Mutations in a minibinder against tRNA-dihydrouridine synthase B

The target was tRNA-dihydrouridine synthase B from Bacteroidota.

Target sequence: MVGRASFGTPWIFREIKHYLETGEELPKEPFSWYLDVLKQQINQSVNRLDERRGILHSRRHLAATPLFKGIPDFKSTRIAMLRANTMDELFEIMDGIEEKFGLR

Starting binder sequence: DDDDDDDDMDYFFSLINAGVDIVDDSVEKIKKIDPDFDDDEAVDDVLDIYDFALDELASDDYDDEDLEEKIISKFGKLLNKLSTAYAAAIAKRQ

Backbone model:
Amino acid sequence: MVGRASFGTPWIFREIKHYLETGEELPKEPFSWYLDVLKQQINQSVNRLDERRGILHSRRHLAATPLFKGIPDFKSTRIAMLRANTMDELFEIMDGIEEKFGLR
Amino acid sequence: DDDDDDDDMDYFFSLINAGVDIVDDSVEKIKKIDPDFDDDEAVDDVLDIYDFALDELASDDYDDEDLEEKIISKFGKLLNKLSTAYAAAIAKRQ
């Protein structure tokens, strides 16, 4: 039944598995945890493919993710992430989000 | 309208990702006939479409219908190139 790509929400399968095994929802993780899950997915895509194709796949995930929804004044940062052409550039932007927007 | 920047970006990125799905399907179809098909140009074209849309969205100088039409047109040109590549792959396979 899962048939759909989990673009932007790679943690969803862990949450489904936990609910099926225990009948309870997982407690929410800190923002940084979800950000790290996205970074791991990006790293895996770049390593599995090549940097250019990994960045393309990353743009699709970052364009679809709800993780940043509701952050005020986020437009320029969202655009900057989608424009990044290397994993290092992308991760530097992502690593700065919590402090820049006060999400800690 | 200015307050809906996230909704506008969501719409245009959804449009682009739908176009990328069609491009991916077309490339996969070509690769089933010609496994050595080089999709580098298609990847570049998709990244260019993202960059184009991001430039427009960052400028705040765009008209929604005009931007939508341009994105669709750019995917149309890319899909026409892939249609030609598909025909060439079929001809080569004989």

All structures and effects on binding described here were computed by a predictive model, and none was measured in a laboratory.

The first variant carried p.Asp44Ala and p.Leu47Tyr, both in helix 2 of the binder. Asp44 had formed a salt bridge with target Arg52, while Leu47 had rested against target Leu56 and Arg59, its backbone hydrogen-bonding to the latter. The variant ranked higher than the starting design and became the running best. Ala44 hardly reached Arg52, and binder Asn17 lost its backbone hydrogen bond to target Arg60. Tyr47, however, lay across target Arg52, Ile55, Leu56 and Arg59 and hydrogen-bonded to the backbone of Arg52 and Leu56. A broad ring with a polar tip may suit this mixed surface, although neither mutation was tested alone.

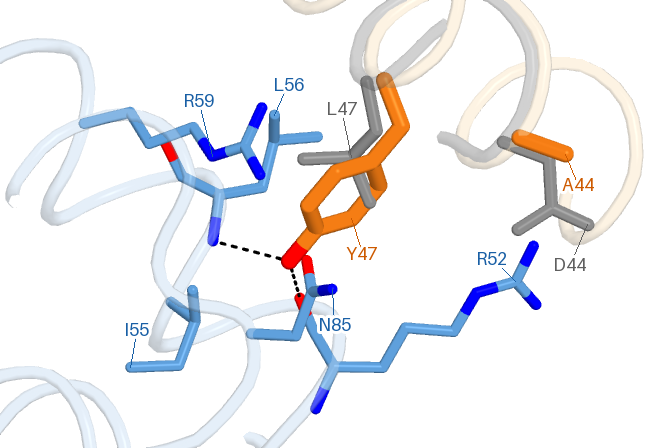
Binder mutations p.Leu47Tyr and p.Asp44Ala, with old side chains in gray, new ones in orange and target residues, including Arg52, Ile55, Leu56 and Arg59, in blue. Here and below, any dashes link polar atoms that lie close in one sampled model; the text follows the consensus of the predictions, so the two can differ.

The next variant combined p.Asp6His in helix 1 with p.Leu57Gln in helix 2. Asp6 had paired with target Arg78, and the backbone of Leu57 had hydrogen-bonded to target Lys75. This design was expected to be a much weaker binder than the running best. His6 touched target Lys69 and Arg78, replacing the salt bridge with a hydrogen bond, and Gln57 kept the backbone bond, but binder Asp5 no longer lay against Lys75. Removing an acid beside these basic residues may have been costly, as may the added polarity at position 57.

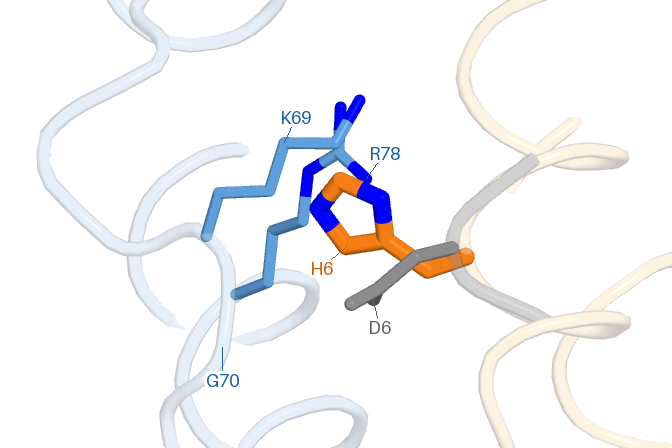
Binder mutation p.Asp6His beside target Lys69, Gly70 and Arg78.

Mutations p.Met9Tyr and p.Asp51Gln were made together. Met9, in helix 1, had nestled among target Lys75, Arg78 and Ile79, and Asp51, in helix 2, had formed a salt bridge with target Arg59. The pair ranked far lower than the running best. Tyr9 met target Arg78 and Leu82 instead, Gln51 only grazed target Arg83, and binder Asp10 and Phe13 lost their hold on Arg78. The rigid ring may have disturbed its neighbors, but its effect could not be separated from that of the missing Arg59 salt bridge.

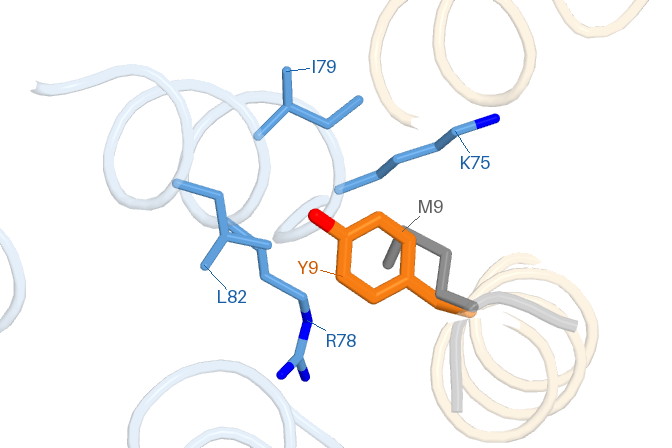
Binder mutation p.Met9Tyr among target Lys75, Arg78, Ile79 and Leu82.

The single mutation p.Met9Arg replaced the same methionine, which had contacted target Lys75, Arg78 and Ile79. A much weaker binder was predicted, and the running best was kept. Of those partners Arg9 retained only Lys75, bringing positive charges close together, and binder Asp5 stopped resting on that lysine. Repulsion and lost nonpolar contact probably both contributed. Together with the tyrosine variant, this suggested a site suited to a flexible, uncharged side chain.

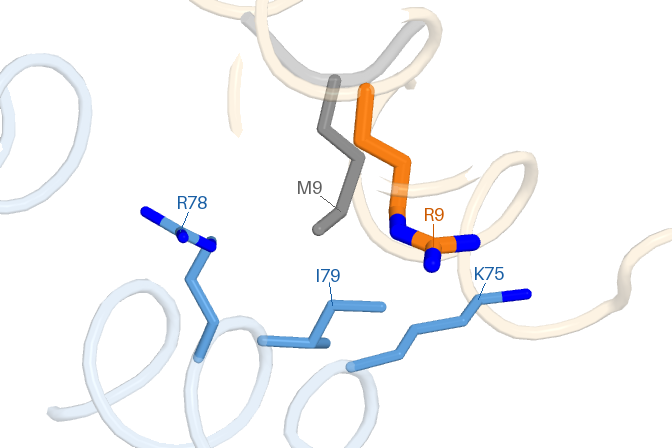
Binder mutation p.Met9Arg among target Lys75, Arg78 and Ile79.

Another variant joined p.Asp39Glu, in the loop before helix 2, with p.Asp55Gln, within that helix. The aspartates had formed salt bridges with target Arg53 and Arg83, respectively. Against the running best, it ranked far lower. Glu39 preserved its salt bridge, whereas Gln55 scarcely met Arg83. Binder Val43 also lost contact with Arg53, though binder Ala58 gained contact with target Ile79. Either the neutralized position 55 or a shift around the longer glutamate could have caused the decline.

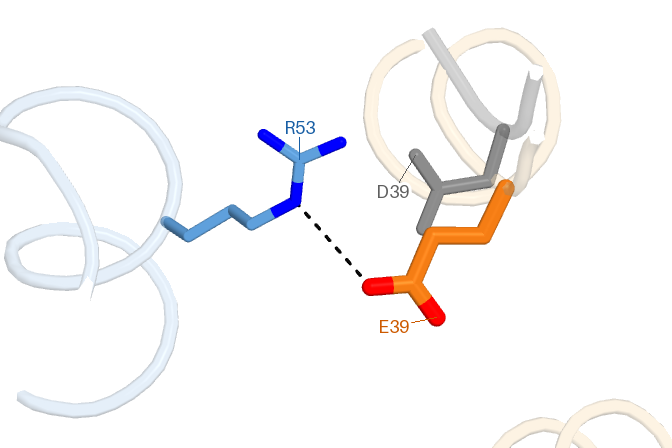
Binder mutation p.Asp39Glu next to target Arg53.

Mutations p.Val20Ile in helix 1 and p.Leu57Phe in helix 2 came next. Val20 had leaned on target Arg60, and Leu57 had made its backbone hydrogen bond to target Lys75. The resulting design was expected to be a stronger binder and took over as the running best. Both new residues kept those contacts, while binder Asn17 gained hydrogen bonds to Arg60 through its backbone and side chain. The larger isoleucine may have helped position that arginine, but the gain could not be assigned to either mutation.

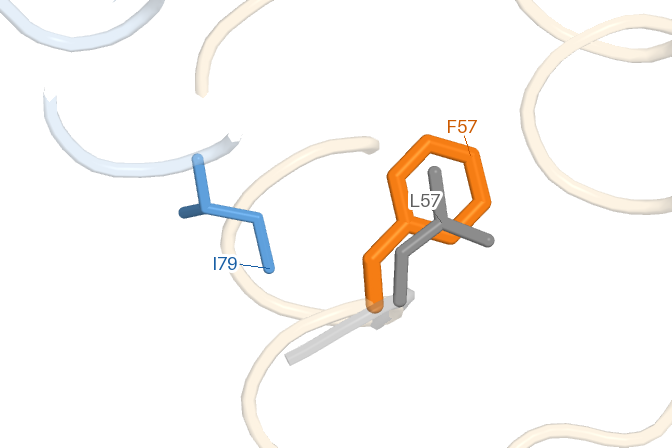
Binder mutation p.Leu57Phe near target Ile79.

In helix 1, p.Asp6Leu and p.Asp21Tyr replaced aspartates that had paired with target Arg78 and Arg60, respectively. This variant ranked lower and was set aside. Leu6 lay against Arg78 and hydrogen-bonded to it through the backbone, while Tyr21 made only marginal contact with Arg60. Binder Asp10 lost its salt bridge to target Lys69, and binder Asn17 exchanged its hydrogen bonds to the Arg60 side chain for bonding to that residue's backbone. New contacts, including binder Tyr50 against target Leu82, apparently did not make up for the lost charge pairing.

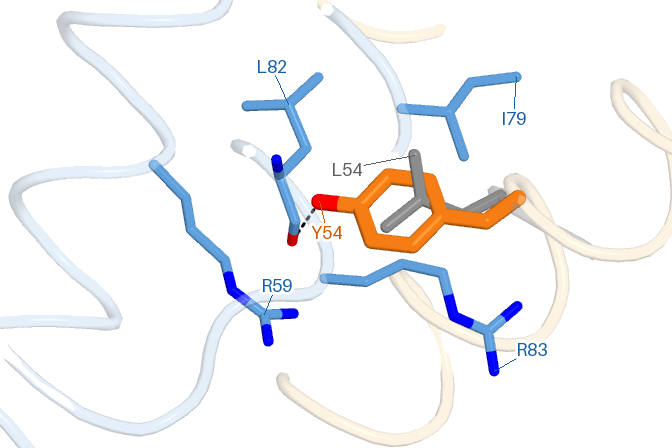
Binder mutation p.Asp6Leu with target Ile71, Phe74, Lys75 and Arg78.

The following variant carried p.Asp6Glu and p.Tyr50Ala. Asp6 had formed its salt bridge with target Arg78, and Tyr50, in helix 2, had covered target Leu56 and Arg59. The prediction was for a much weaker binder than the running best. Glu6 maintained the salt bridge, but Ala50 hardly reached Arg59. Binder Met9 also came away from target Lys75, and binder Phe13 from Arg78. Removing the ring plausibly left a gap in the interface, although a cost from the longer acid could not be excluded.

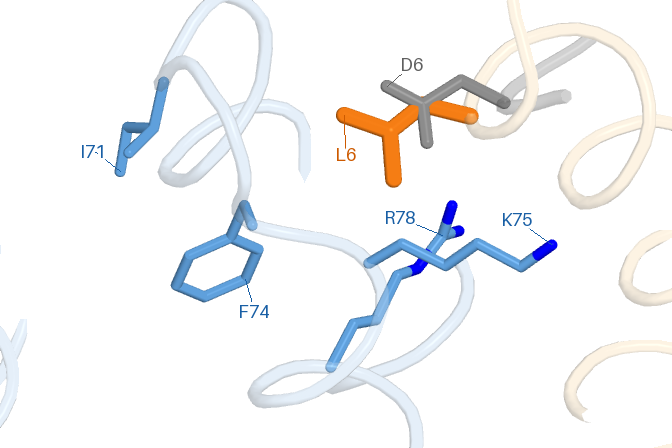
Binder mutation p.Tyr50Ala facing target Leu56, Arg59, Arg60 and Ala63.

Mutation p.Phe13Asn was tested alone, at a helix 1 position where the ring had touched target Ala63, Arg78 and Leu82. It ranked lower than the running best. Asn13 reached only Ala63, and contact lapsed between binder Met9 and target Lys75 and between binder Tyr50 and target Leu56. A small polar amide probably could not span this largely nonpolar patch or support the packing around it.

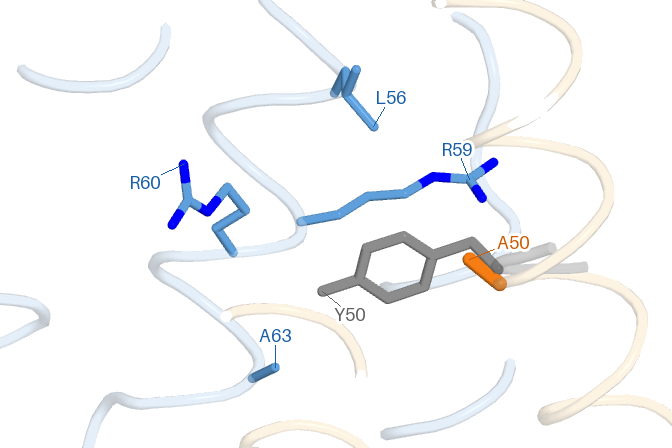
Binder mutation p.Tyr50Ala facing target Leu56, Arg59, Arg60 and Ala63.



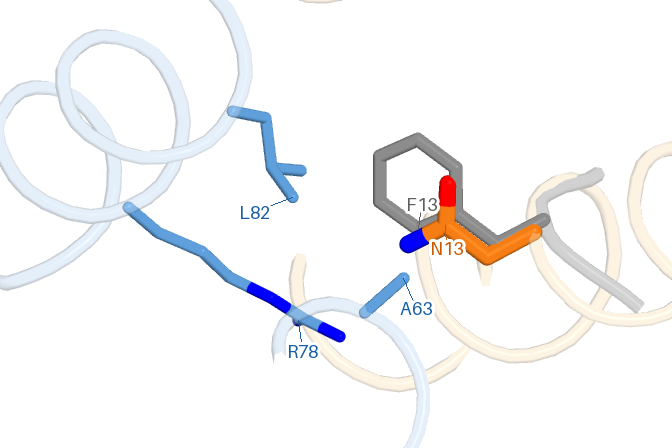
Binder mutation p.Phe13Asn facing target Ala63, Arg78 and Leu82.

Near the start of helix 1, p.Asp5Glu lengthened an acid that had formed a salt bridge with target Lys75. The ranking was essentially unchanged, and Asp5 was retained. Glu5 made the same salt bridge, suggesting that the flexible lysine could accommodate either length.

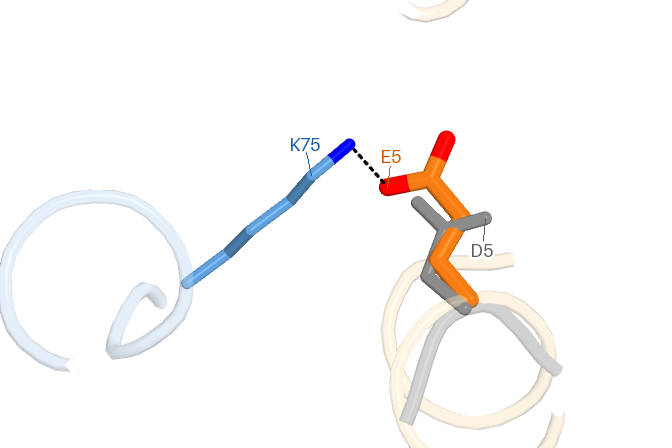
Binder mutation p.Asp5Glu next to target Lys75.

Mutation p.Tyr50Phe removed the hydroxyl from the helix 2 ring that had covered target Leu56 and Arg59. This variant ranked higher and was carried forward as the running best. Phe50 kept both partners and also lay against target Arg60. The site seemed to favor a large nonpolar ring against the leucine and the aliphatic stems of the arginines, a reading consistent with the earlier alanine variant.

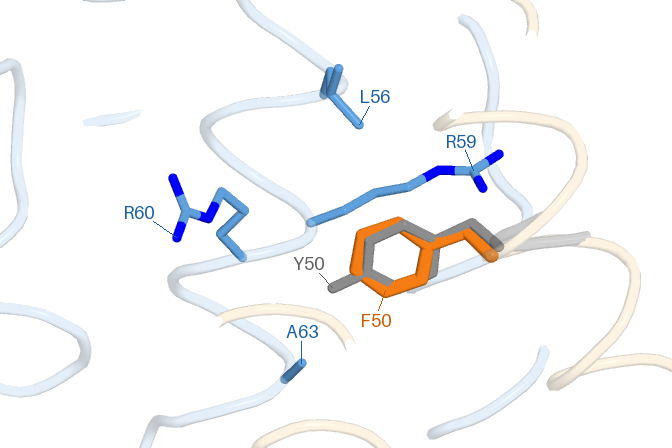
Binder mutation p.Tyr50Phe facing target Leu56, Arg59, Arg60 and Ala63.

The next pair was p.Asp2Asn in helix 1 and p.Leu78Val in helix 3. Asp2 had hydrogen-bonded to the backbone of target Asp73 while sitting near its negative charge, and binder Leu78 had made no lasting contact with the target. Predicted binding stayed about the same, so neither mutation was kept. Asn2 only brushed target Pro72 and Asp73, and Val78 remained unengaged. Relief of repulsion may have offset the lost hydrogen bond, or both may have mattered little.

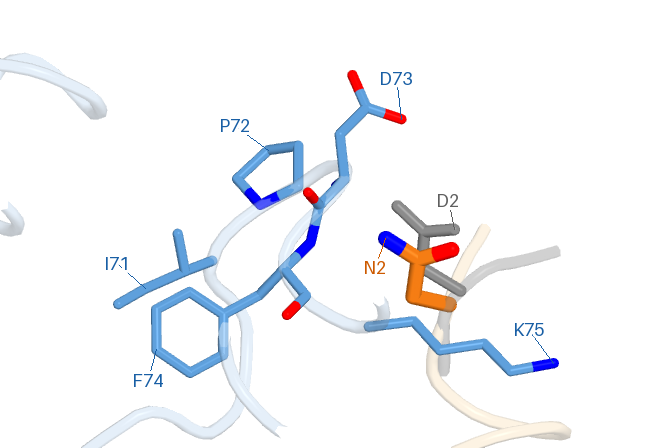
Binder mutation p.Asp2Asn beside the target segment from Ile71 to Lys75.

In helix 2, p.Asp40Glu was combined with p.Phe57Lys. Asp40 had paired with target Arg53, and the backbone of Phe57 had hydrogen-bonded to target Lys75. The variant was expected to be a weaker binder than the running best. Both interactions persisted, so the contacts did not explain the result. A lysine might be unwelcome near such a basic surface, but its effect was not isolated.

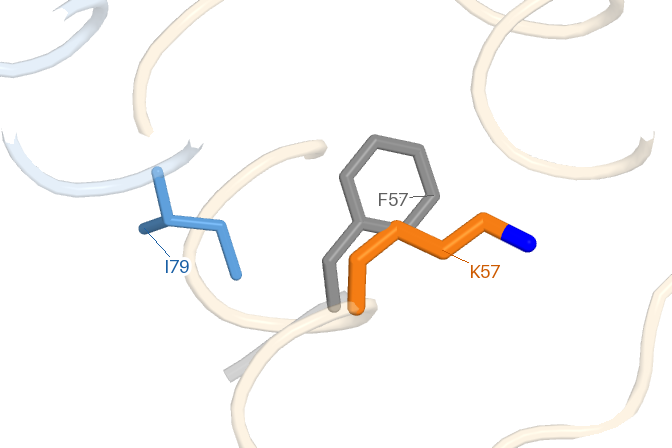
Binder mutation p.Phe57Lys near target Ile79.

Mutation p.Asp2Asn was then paired with p.Asp60Gly, in the loop after helix 2. Asp2 had bonded to the backbone of the like-charged target Asp73, and binder Asp60 had formed a salt bridge with target Lys75. This design ranked about level with the running best, which stayed in place. Neither new residue held a steady contact with the target, implying that these peripheral interactions contributed little on balance.

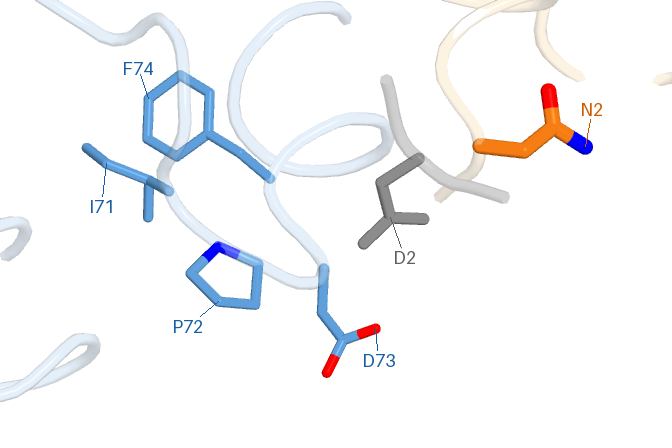
Binder mutation p.Asp2Asn beside target Ile71, Pro72, Asp73 and Phe74.

With p.Ser26Ile, the change fell on a helix 1 serine that had no persistent target partner. No appreciable change in binding was predicted, and the serine was kept. Ile26 did not engage the target either, which probably explained why the added nonpolar bulk made no difference.

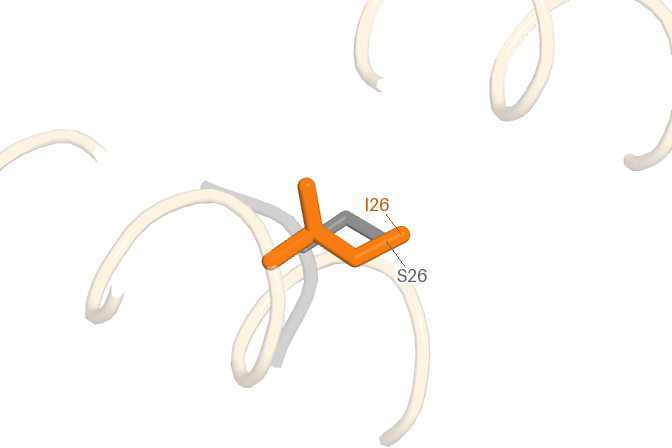
Binder mutation p.Ser26Ile, with no target residue close enough to be drawn.

Mutation p.Asp5Glu was tried again, now in the design containing Phe50, where Asp5 had both rested against target Lys75 and formed a salt bridge with it. The variant ranked about the same as the running best and was not adopted. Glu5 kept the salt bridge without the close packing, again suggesting that side-chain length mattered little here.

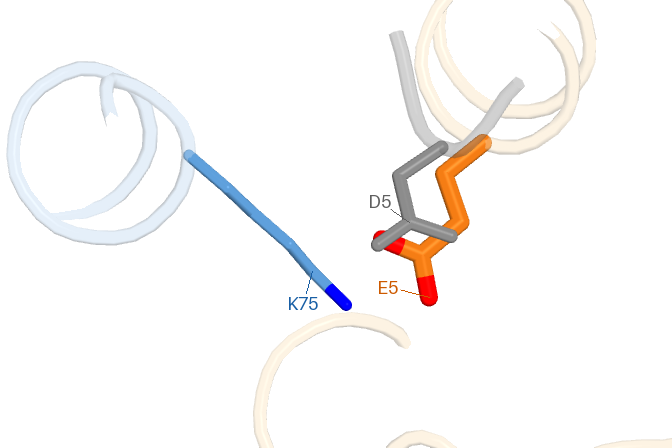
Binder mutation p.Asp5Glu with target Lys75.

The best design overall carried p.Val20Ile, p.Asp44Ala, p.Leu47Tyr, p.Tyr50Phe and p.Leu57Phe. It ranked far higher than the starting design, and its interface was predicted with confidence.

Final binder sequence: DDDDDDDDMDYFFSLINAGIDIVDDSVEKIKKIDPDFDDDEAVADVYDIFDFALDEFASDDYDDEDLEEKIISKFGKLLNKLSTAYAAAIAKRQ

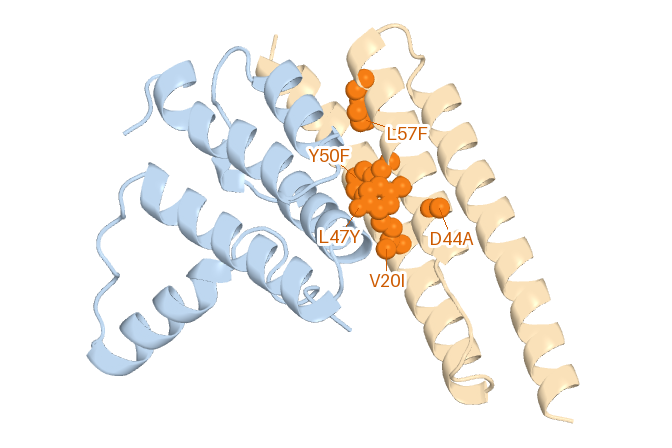
The whole final complex, with the target in pale blue, the binder in pale orange and the side chains that differ from the start as orange spheres.

Taken together, the predictions favored a binder that laid nonpolar side chains from helices 1 and 2 against target Leu56, Ala63, Ile79 and Leu82 and the neighboring arginine stems. Single mutations gave the clearest evidence: methionine was preferred to arginine at binder position 9, phenylalanine to asparagine at 13, and phenylalanine to tyrosine at 50. Paired mutations supported, less directly, tyrosine at 47 with alanine at 44, and isoleucine at 20 with phenylalanine at 57.

Around this center, the predictions favored acids opposite the target's basic residues, notably binder Asp6, Asp21, Asp51 and Asp55 facing target Arg78, Arg60, Arg59 and Arg83, respectively. Every variant that neutralized one of these ranked lower, though always alongside another mutation. Binder positions 2, 5, 26, 60 and 78 tolerated the changes tried. The predictions argued against placing positive charge near target Lys75, shrinking the rings at binder positions 13 and 50, and, on paired evidence, putting tyrosine at 9 or a polar residue at 57.